# Stepwise mutation of a minibinder against a Flavobacterium RelE/ParE family toxin

The target is a type II toxin-antitoxin system RelE/ParE family toxin from Flavobacterium.

Target sequence: MQIIWSKNAQITFDAIVVYLENNFGNTVAKKFIAKANSNIQVIAKFPNLYKAISLKQSVRKATISKVCSFYYEVNEDTIVVLYFWDNRQEPIDF

Starting minibinder sequence: MLTRILGKVMKIVFAAIDAGKKKSEVKKIVRKQQKKDIKRVRRTAKKNGISPEKTERILRTFRLAFKIAFDFIDRLYKDQ

Folding the sequences together gives this model.
């Protein structure tokens, strides 16, 4: 199936990559990119692999790691990557 | 910062969805949370002596996270 990245998916993916690069270095960021791309290739072959959300059967949550997931929508010919998120619940410092 | 804020907001969204709330009810809950978070950011920034310029960058990030969340609420409740 064809993979399409929404603007919000690109924004949130880039935010995670920048965070990893700044805090853990380029090697960690590259490993995350590779793992995310591998996960996206898997859902292209097996669109229904991950569990759907209760509200909308076409929308599913893929887990990249213990700390990061992304949501995607399965359409007839396409998969739309919707956004990436950080699963951690720690306070946001500033 | 962006995806951490978004993750927290989306937990609230999915809890409301799982409770069977309608689109307008979910948006109302999220708008209430956004107002609370903006107030908290301003209060914390003042307390910690953060410059007005840096405070606006932080607020812009919060606003972007909530905009993304509202976009997803719209998509999740869209009739096909």
């Amino acid at each position: 199936m064809q993979i399409i990245w929404s603007k919000n998916a690109q924004i949130t993916f880039d935010a995670i990559v920048v965070y990893l690069e700044n805090n853990f270095g380029n090697t960690v960021a590259k490993k995350f990119i590779a793992k995310a791309n591998s996960n996206i290739q898997v859902i292209a072959k097996f669109p229904n692999l991950y569990k759907a959300i209760s509200l909308k059967q076409s929308v599913r949550k893929a887990t990249i790691s213990k700390v990061c997931s992304f949501y995607y929508e399965v359409n007839e010919d396409t998969i739309v990557v919707l956004y990436f998120w950080d699963n951690r619940q720690e306070p946001i410092d500033f | 910062m962006l995806t951490r804020i978004l993750g927290k907001v989306m937990k609230i969204v999915f809890a409301a969805i799982d409770a069977g709330k309608k689109k307008s009810e979910v948006k109302k809950i999220v708008r209430k949370q956004q107002k609370k978070d903006i107030k908290r950011v301003r209060r914390t920034a003042k307390k910690n002596g953060i410059s007005p310029e840096k405070t606006e960058r932080i607020l812009r990030t919060f606003r972007l996270a909530f905009k993304i969340a509202f976009d997803f609420i719209d998509r999740l409740y869209k009739d096909q």

All structures and outcomes below reflect a prediction model's view of the interface, not laboratory measurement.

Step 1. F14M replaces a helix 1 phenylalanine of the binder that rests against target I53 and Y71. The mutant shows enhanced predicted binding over the starting design and becomes the reference, the best design so far, on which further mutations are made. M14 keeps both partners, while binder K8 shifts its packing from target Q89 to I92. Flexible methionine may fit this hydrophobic surface more easily, but the contacts do not settle the reason.

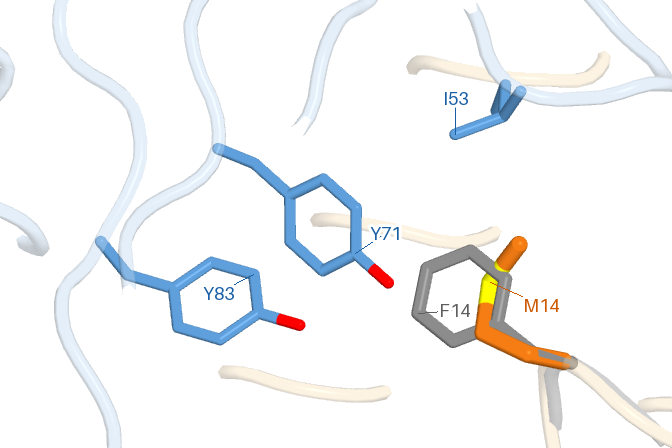
F14M beside target I53, Y71 and Y83, with the old side chain gray, the new one orange and target residues blue. Dashes in these pictures mark polar contacts in a single prediction; only those that persist from model to model count as bonds in the text.

Step 2. L2I and I17S alter helix 1 residues that touch target A15 and L55, respectively. The model reports severely impaired binding, and the pair is discarded. I2 only grazes target I11 and A15, and S17 scarcely reaches L55. Both sites lose hydrophobic packing, so either could be responsible.

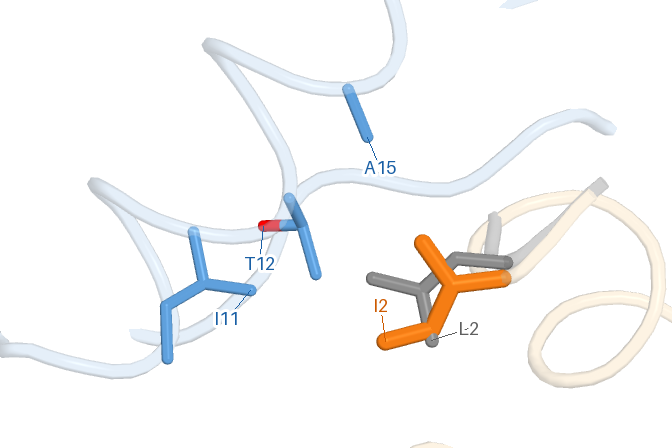
L2I beside target I11, T12 and A15.

Step 3. L6R puts a charge in helix 1, where leucine lies against target Y83 and W85. The binder bearing it is predicted to bind far worse than the reference. R6 trades these rings for target T12 and a hydrogen bond to the F84 backbone, and binder T3 loses part of its hold. A charged group is probably ill suited to this aromatic patch.

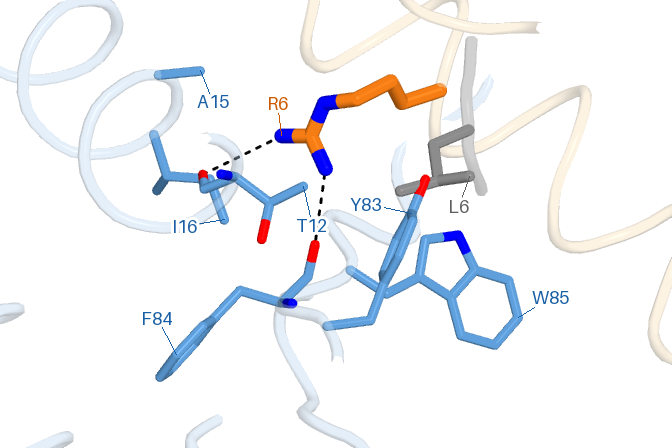
L6R among target T12, Y83, F84 and W85.

Step 4. I68F enlarges a helix 3 residue that contacts target N8 and Y83. Judged against the reference, it confers diminished predicted binding. F68 meets target N8, I11 and T12 but leaves Y83, and binder L2 parts from target A15. The ring may be too bulky to sit where isoleucine does.

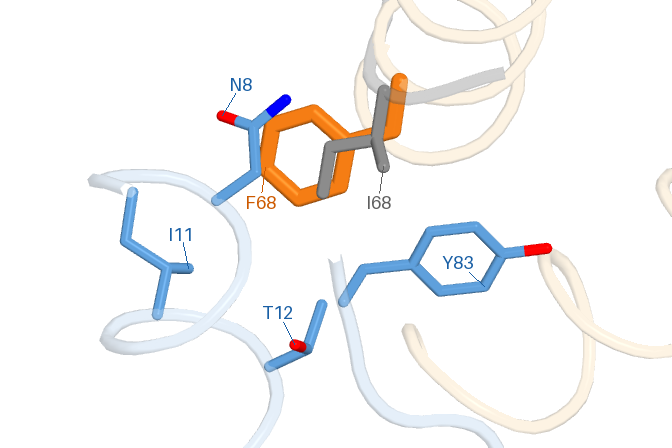
I68F among target N8, I11, T12 and Y83.

Step 5. I5M changes a helix 1 contact with target I92, and I68E the helix 3 contact with target N8 and Y83. The computed effect on binding is strongly negative. M5 retains its partner, whereas E68 only brushes target N8. Replacing nonpolar packing with a carboxylate is the likelier cause, although neither mutation is tested alone.

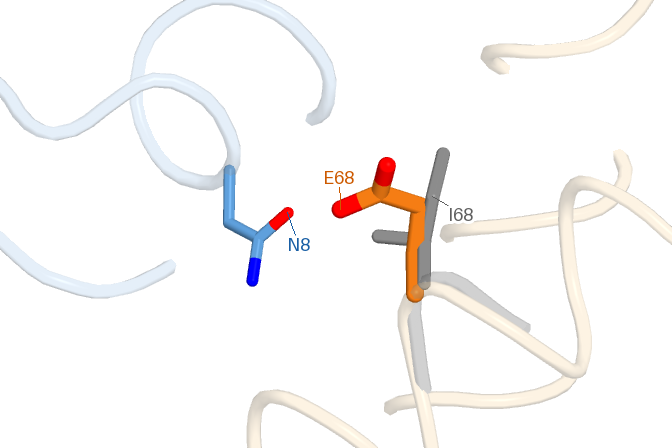
I68E near target N8, with the old binder superimposed on the new pose.

Step 6. M14F restores phenylalanine against target I53 and Y71, while I50Y changes a loop residue touching target F94. Once both are introduced, the modelled interaction weakens. Both positions keep their partners, and Y50 gains a hydrogen bond to the target F94 backbone as binder N48 loses its own. Undoing step 1 plausibly explains the decline, leaving the contribution of Y50 unresolved.

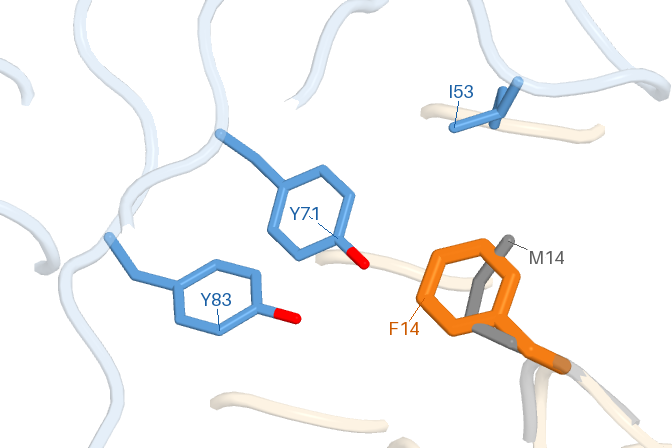
M14F beside target I53, Y71 and Y83.

Step 7. I50H changes only the loop isoleucine that lies against target F94. Predicted binding is roughly preserved in the mutant, and the reference stands. H50 maintains the contact and binder F62 joins it, suggesting that a polar ring can also cover the target's terminal phenylalanine.

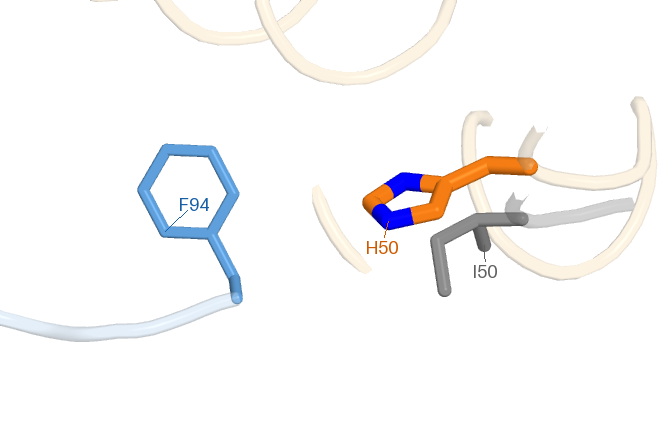
I50H beside target F94.

Step 8. K8N and I17F both lie in helix 1, where K8 hydrogen-bonds to the target Q89 backbone and touches I92, and I17 meets target L55. The model reports greatly impaired binding. N8 makes only glancing contact, F17 leaves target L55 to graze I53 and S54, and binder D18 loses its bond to S54. Asparagine may be too short, phenylalanine too large, or both.

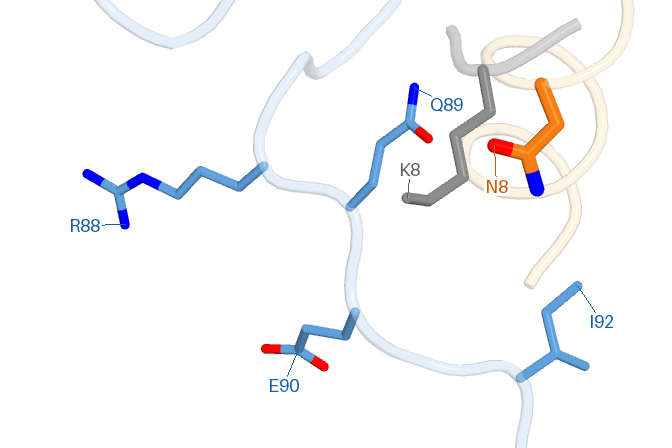
K8N near target R88, Q89, E90 and I92.

Step 9. K11A truncates a helix 1 lysine that leans on target Q89. This binder is expected to bind about as well as the reference, which is retained. A11 has no persistent target contact, so the lysine's packing appears to contribute little.

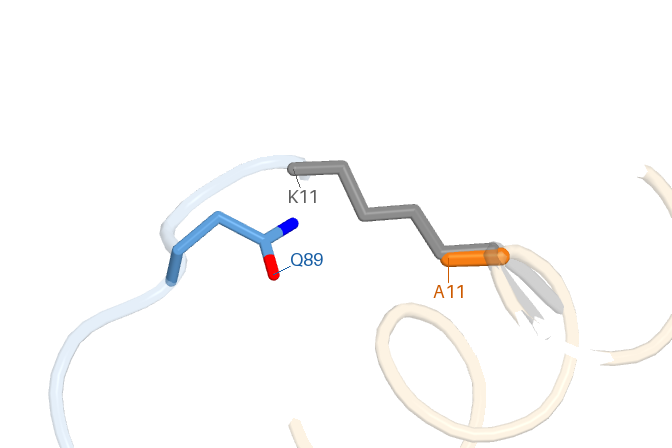
K11A near target Q89.

Step 10. T3W and T44L replace two threonines. In helix 1, T3 nestles among target T12, I16 and W85 and forms a main-chain hydrogen bond with D86; in helix 2, T44 touches target F94. Relative to the reference, the pair confers sharply diminished predicted binding. L44 keeps its partner, but W3 shifts toward target A15 and Y19, giving up T12, W85 and the hydrogen bond. Tryptophan probably overfills the site, though T44L may share the cost.

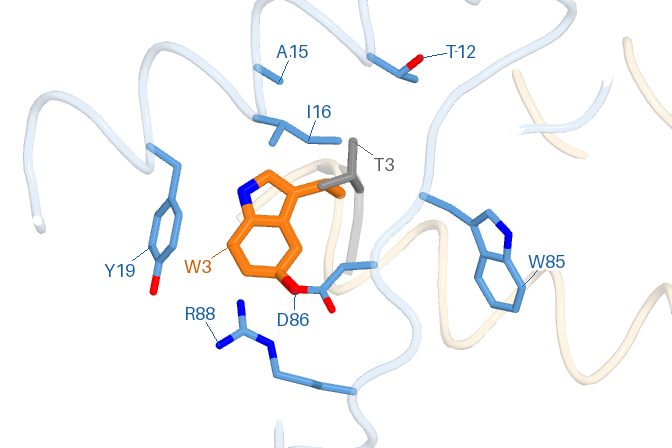
T3W among target T12, A15, I16, Y19, W85 and D86.

Step 11. R4Q is paired with N48K. In helix 1, R4 forms a salt bridge with target E90 and touches D86, I92 and the like-charged R88; in helix 2, N48 hydrogen-bonds to the target F94 backbone. The predicted effect is about neutral, and neither is kept. K48 preserves the backbone bond, while Q4 touches target I92 and bonds to the E90 backbone. Relief of charge repulsion may offset the lost salt bridge.

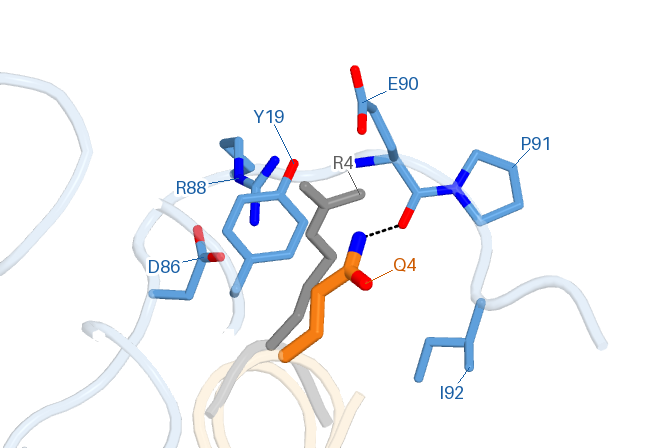
R4Q near target D86, R88, E90 and I92.

Step 12. M1V shortens the binder's first residue, which covers target I92 and F94, and K8S shortens the lysine reaching target Q89 and I92. With both in place, the modelled interaction weakens greatly. V1 hardly meets target I92, and S8 has no lasting contact. Lost reach toward the target's C-terminal loop would fit step 8 too, but neither step isolates position 8.

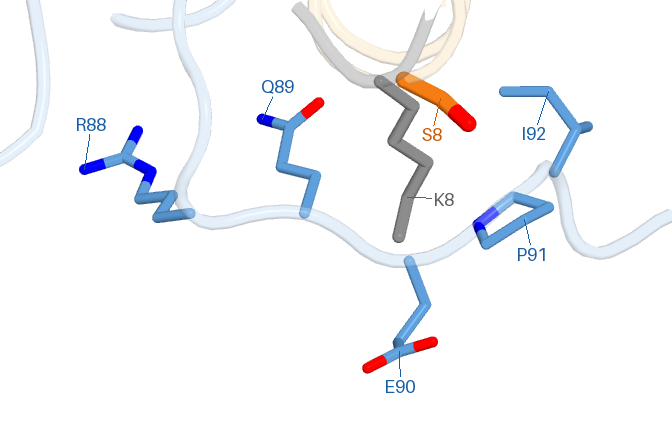
K8S near target residues R88 through I92.

Step 13. L6A and K11R alter helix 1, where L6 touches target Y83 and W85, and K11 touches target Q89. The mutant's predicted binding is essentially preserved, and the reference is unchanged. The A6 backbone hydrogen-bonds to target Y83, while R11 lies along target W85 and Q89 and bonds to the N87 and R88 backbones. Arginine may compensate for lost packing, or position 6 may simply tolerate a small residue. Binder T3 loses the same contacts as in step 3, so that loss alone is unlikely to explain the earlier decline.

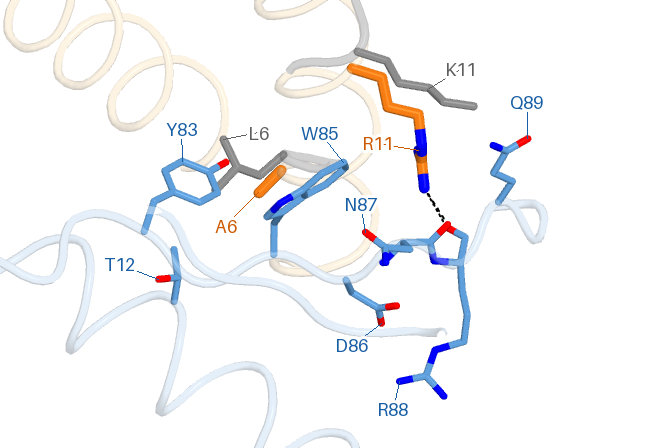
K11R and L6A among target Y83, W85, N87, R88 and Q89.

Step 14. D18I replaces a helix 1 aspartate that hydrogen-bonds to target S54. The model reports severely impaired binding. I18 makes no stable target contact, and binder R4, M14 and N48 lose contacts with target I92, Y71 and F94, respectively. The aspartate's bond may help hold the whole binder in position.

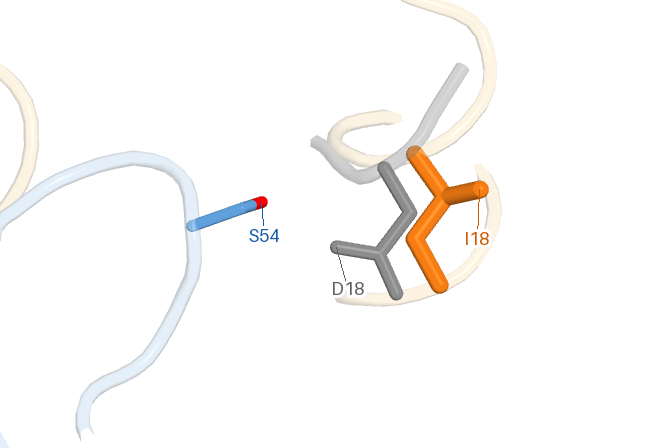
D18I near target S54.

Step 15. I58V and A69Q both lie in helix 3, where I58 touches target F94 and A69 has no regular target partner. The binder bearing them is predicted to bind better than the reference and replaces it. V58 keeps its contact, and Q69 hydrogen-bonds to target Y83. Binder M10 gains packing against target Y71 and W85, although binder L6 leaves target Y83 and binder R4 and I5 leave target I92. The new bond or the repacking may explain the gain, which cannot be assigned to either mutation alone.

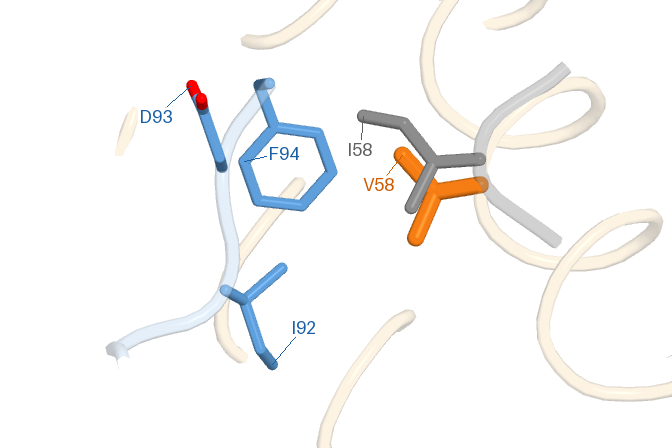
I58V near target I92, D93 and F94.

Step 16. D18N neutralizes the aspartate bonded to target S54, and I68Y replaces the isoleucine against target N8 and Y83. Judged against the new reference, they confer greatly diminished predicted binding. N18 retains the hydrogen bond. Y68 bonds through its backbone to target N8 and exchanges Y83 for I11, while binder T3 loses its packing. As in step 4, a ring probably fits poorly here, though the lost charge at position 18 may also matter.

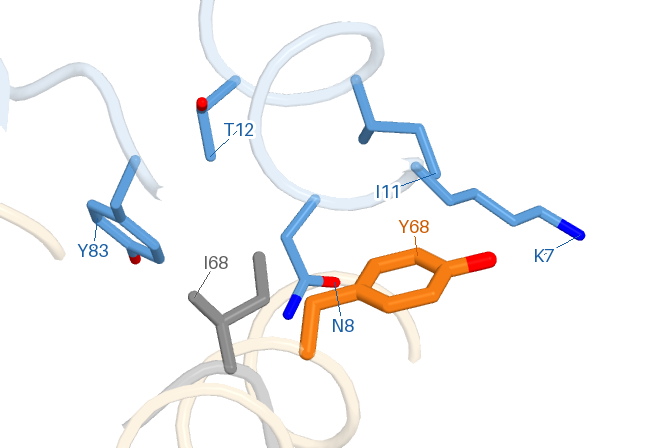
I68Y among target K7, N8, I11, T12 and Y83.

Step 17. M10E changes the helix 1 methionine against target Y71 and W85, and K78P a loop lysine that skims target K56. The computed effect on binding is strongly negative. E10 keeps both partners and adds a salt bridge to target K61 and a hydrogen bond to Y71, while P78 meets target L55. These gains may not repay the cost of burying a carboxylate among aromatic rings, and proline could also strain the backbone.

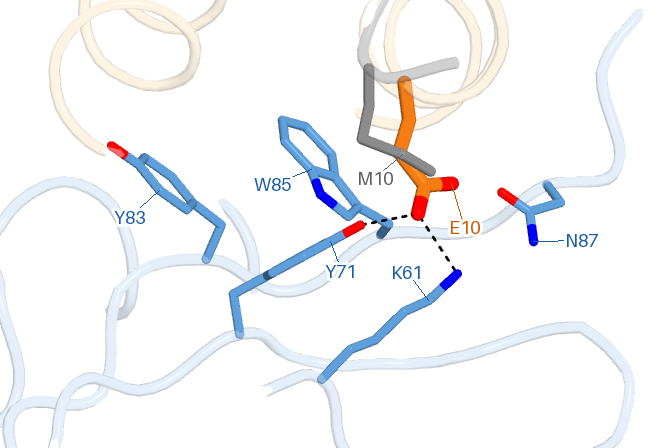
M10E among target K61, Y71, Y83 and W85.

The best design is the reference from step 15, carrying F14M, I58V and A69Q. It is predicted to bind far better than the starting design, and its interface is modelled with confidence.

Final sequence: MLTRILGKVMKIVMAAIDAGKKKSEVKKIVRKQQKKDIKRVRRTAKKNGISPEKTERVLRTFRLAFKIQFDFIDRLYKDQ

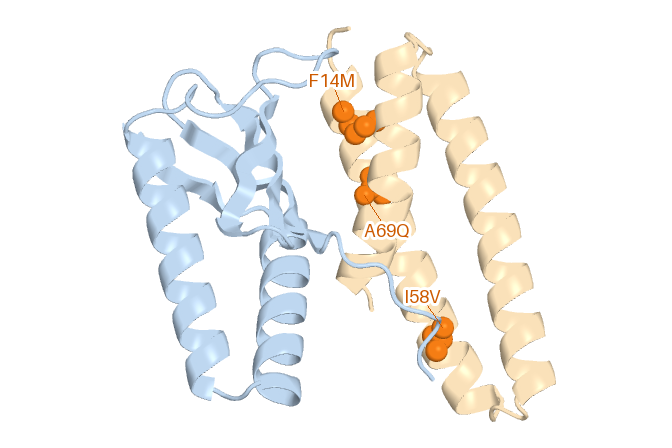
The final complex, with the target pale blue, the binder pale orange and side chains that differ from the start as orange spheres.

The predictions favor a binder that covers the target's hydrophobic surface with nonpolar side chains of suitable size. Binder M10, M14 and F72 together cover target I53, Y71, L82, Y83 and W85, while binder I17, L76 and Y77 meet target I53, L55 and V59. Binder V41, T44, A45, I50 and V58 surround target F94, with histidine tolerated at position 50. A compact threonine appears to suit position 3, and an aliphatic isoleucine position 68.

Polar contacts complete the favored interface: binder D18, Q69 and D71 hydrogen-bond to target S54, Y83 and N8, respectively, and binder R75 pairs with target E73. Of these, only D18 is tested alone. Binder positions 4, 11 and 48 accept the substitutions tried.

The predictions disfavor arginine at binder position 6, phenylalanine at 14, aromatic rings at 68 and loss of the hydrogen-bonding side chain at 18. Paired mutations argue less firmly against glutamate at 10 or 68, tryptophan at 3, serine or phenylalanine at 17, and shorter side chains at 1 and 8. Where a charge replaces nonpolar packing against the target's aromatic residues, added hydrogen bonds or salt bridges do not appear to rescue predicted binding.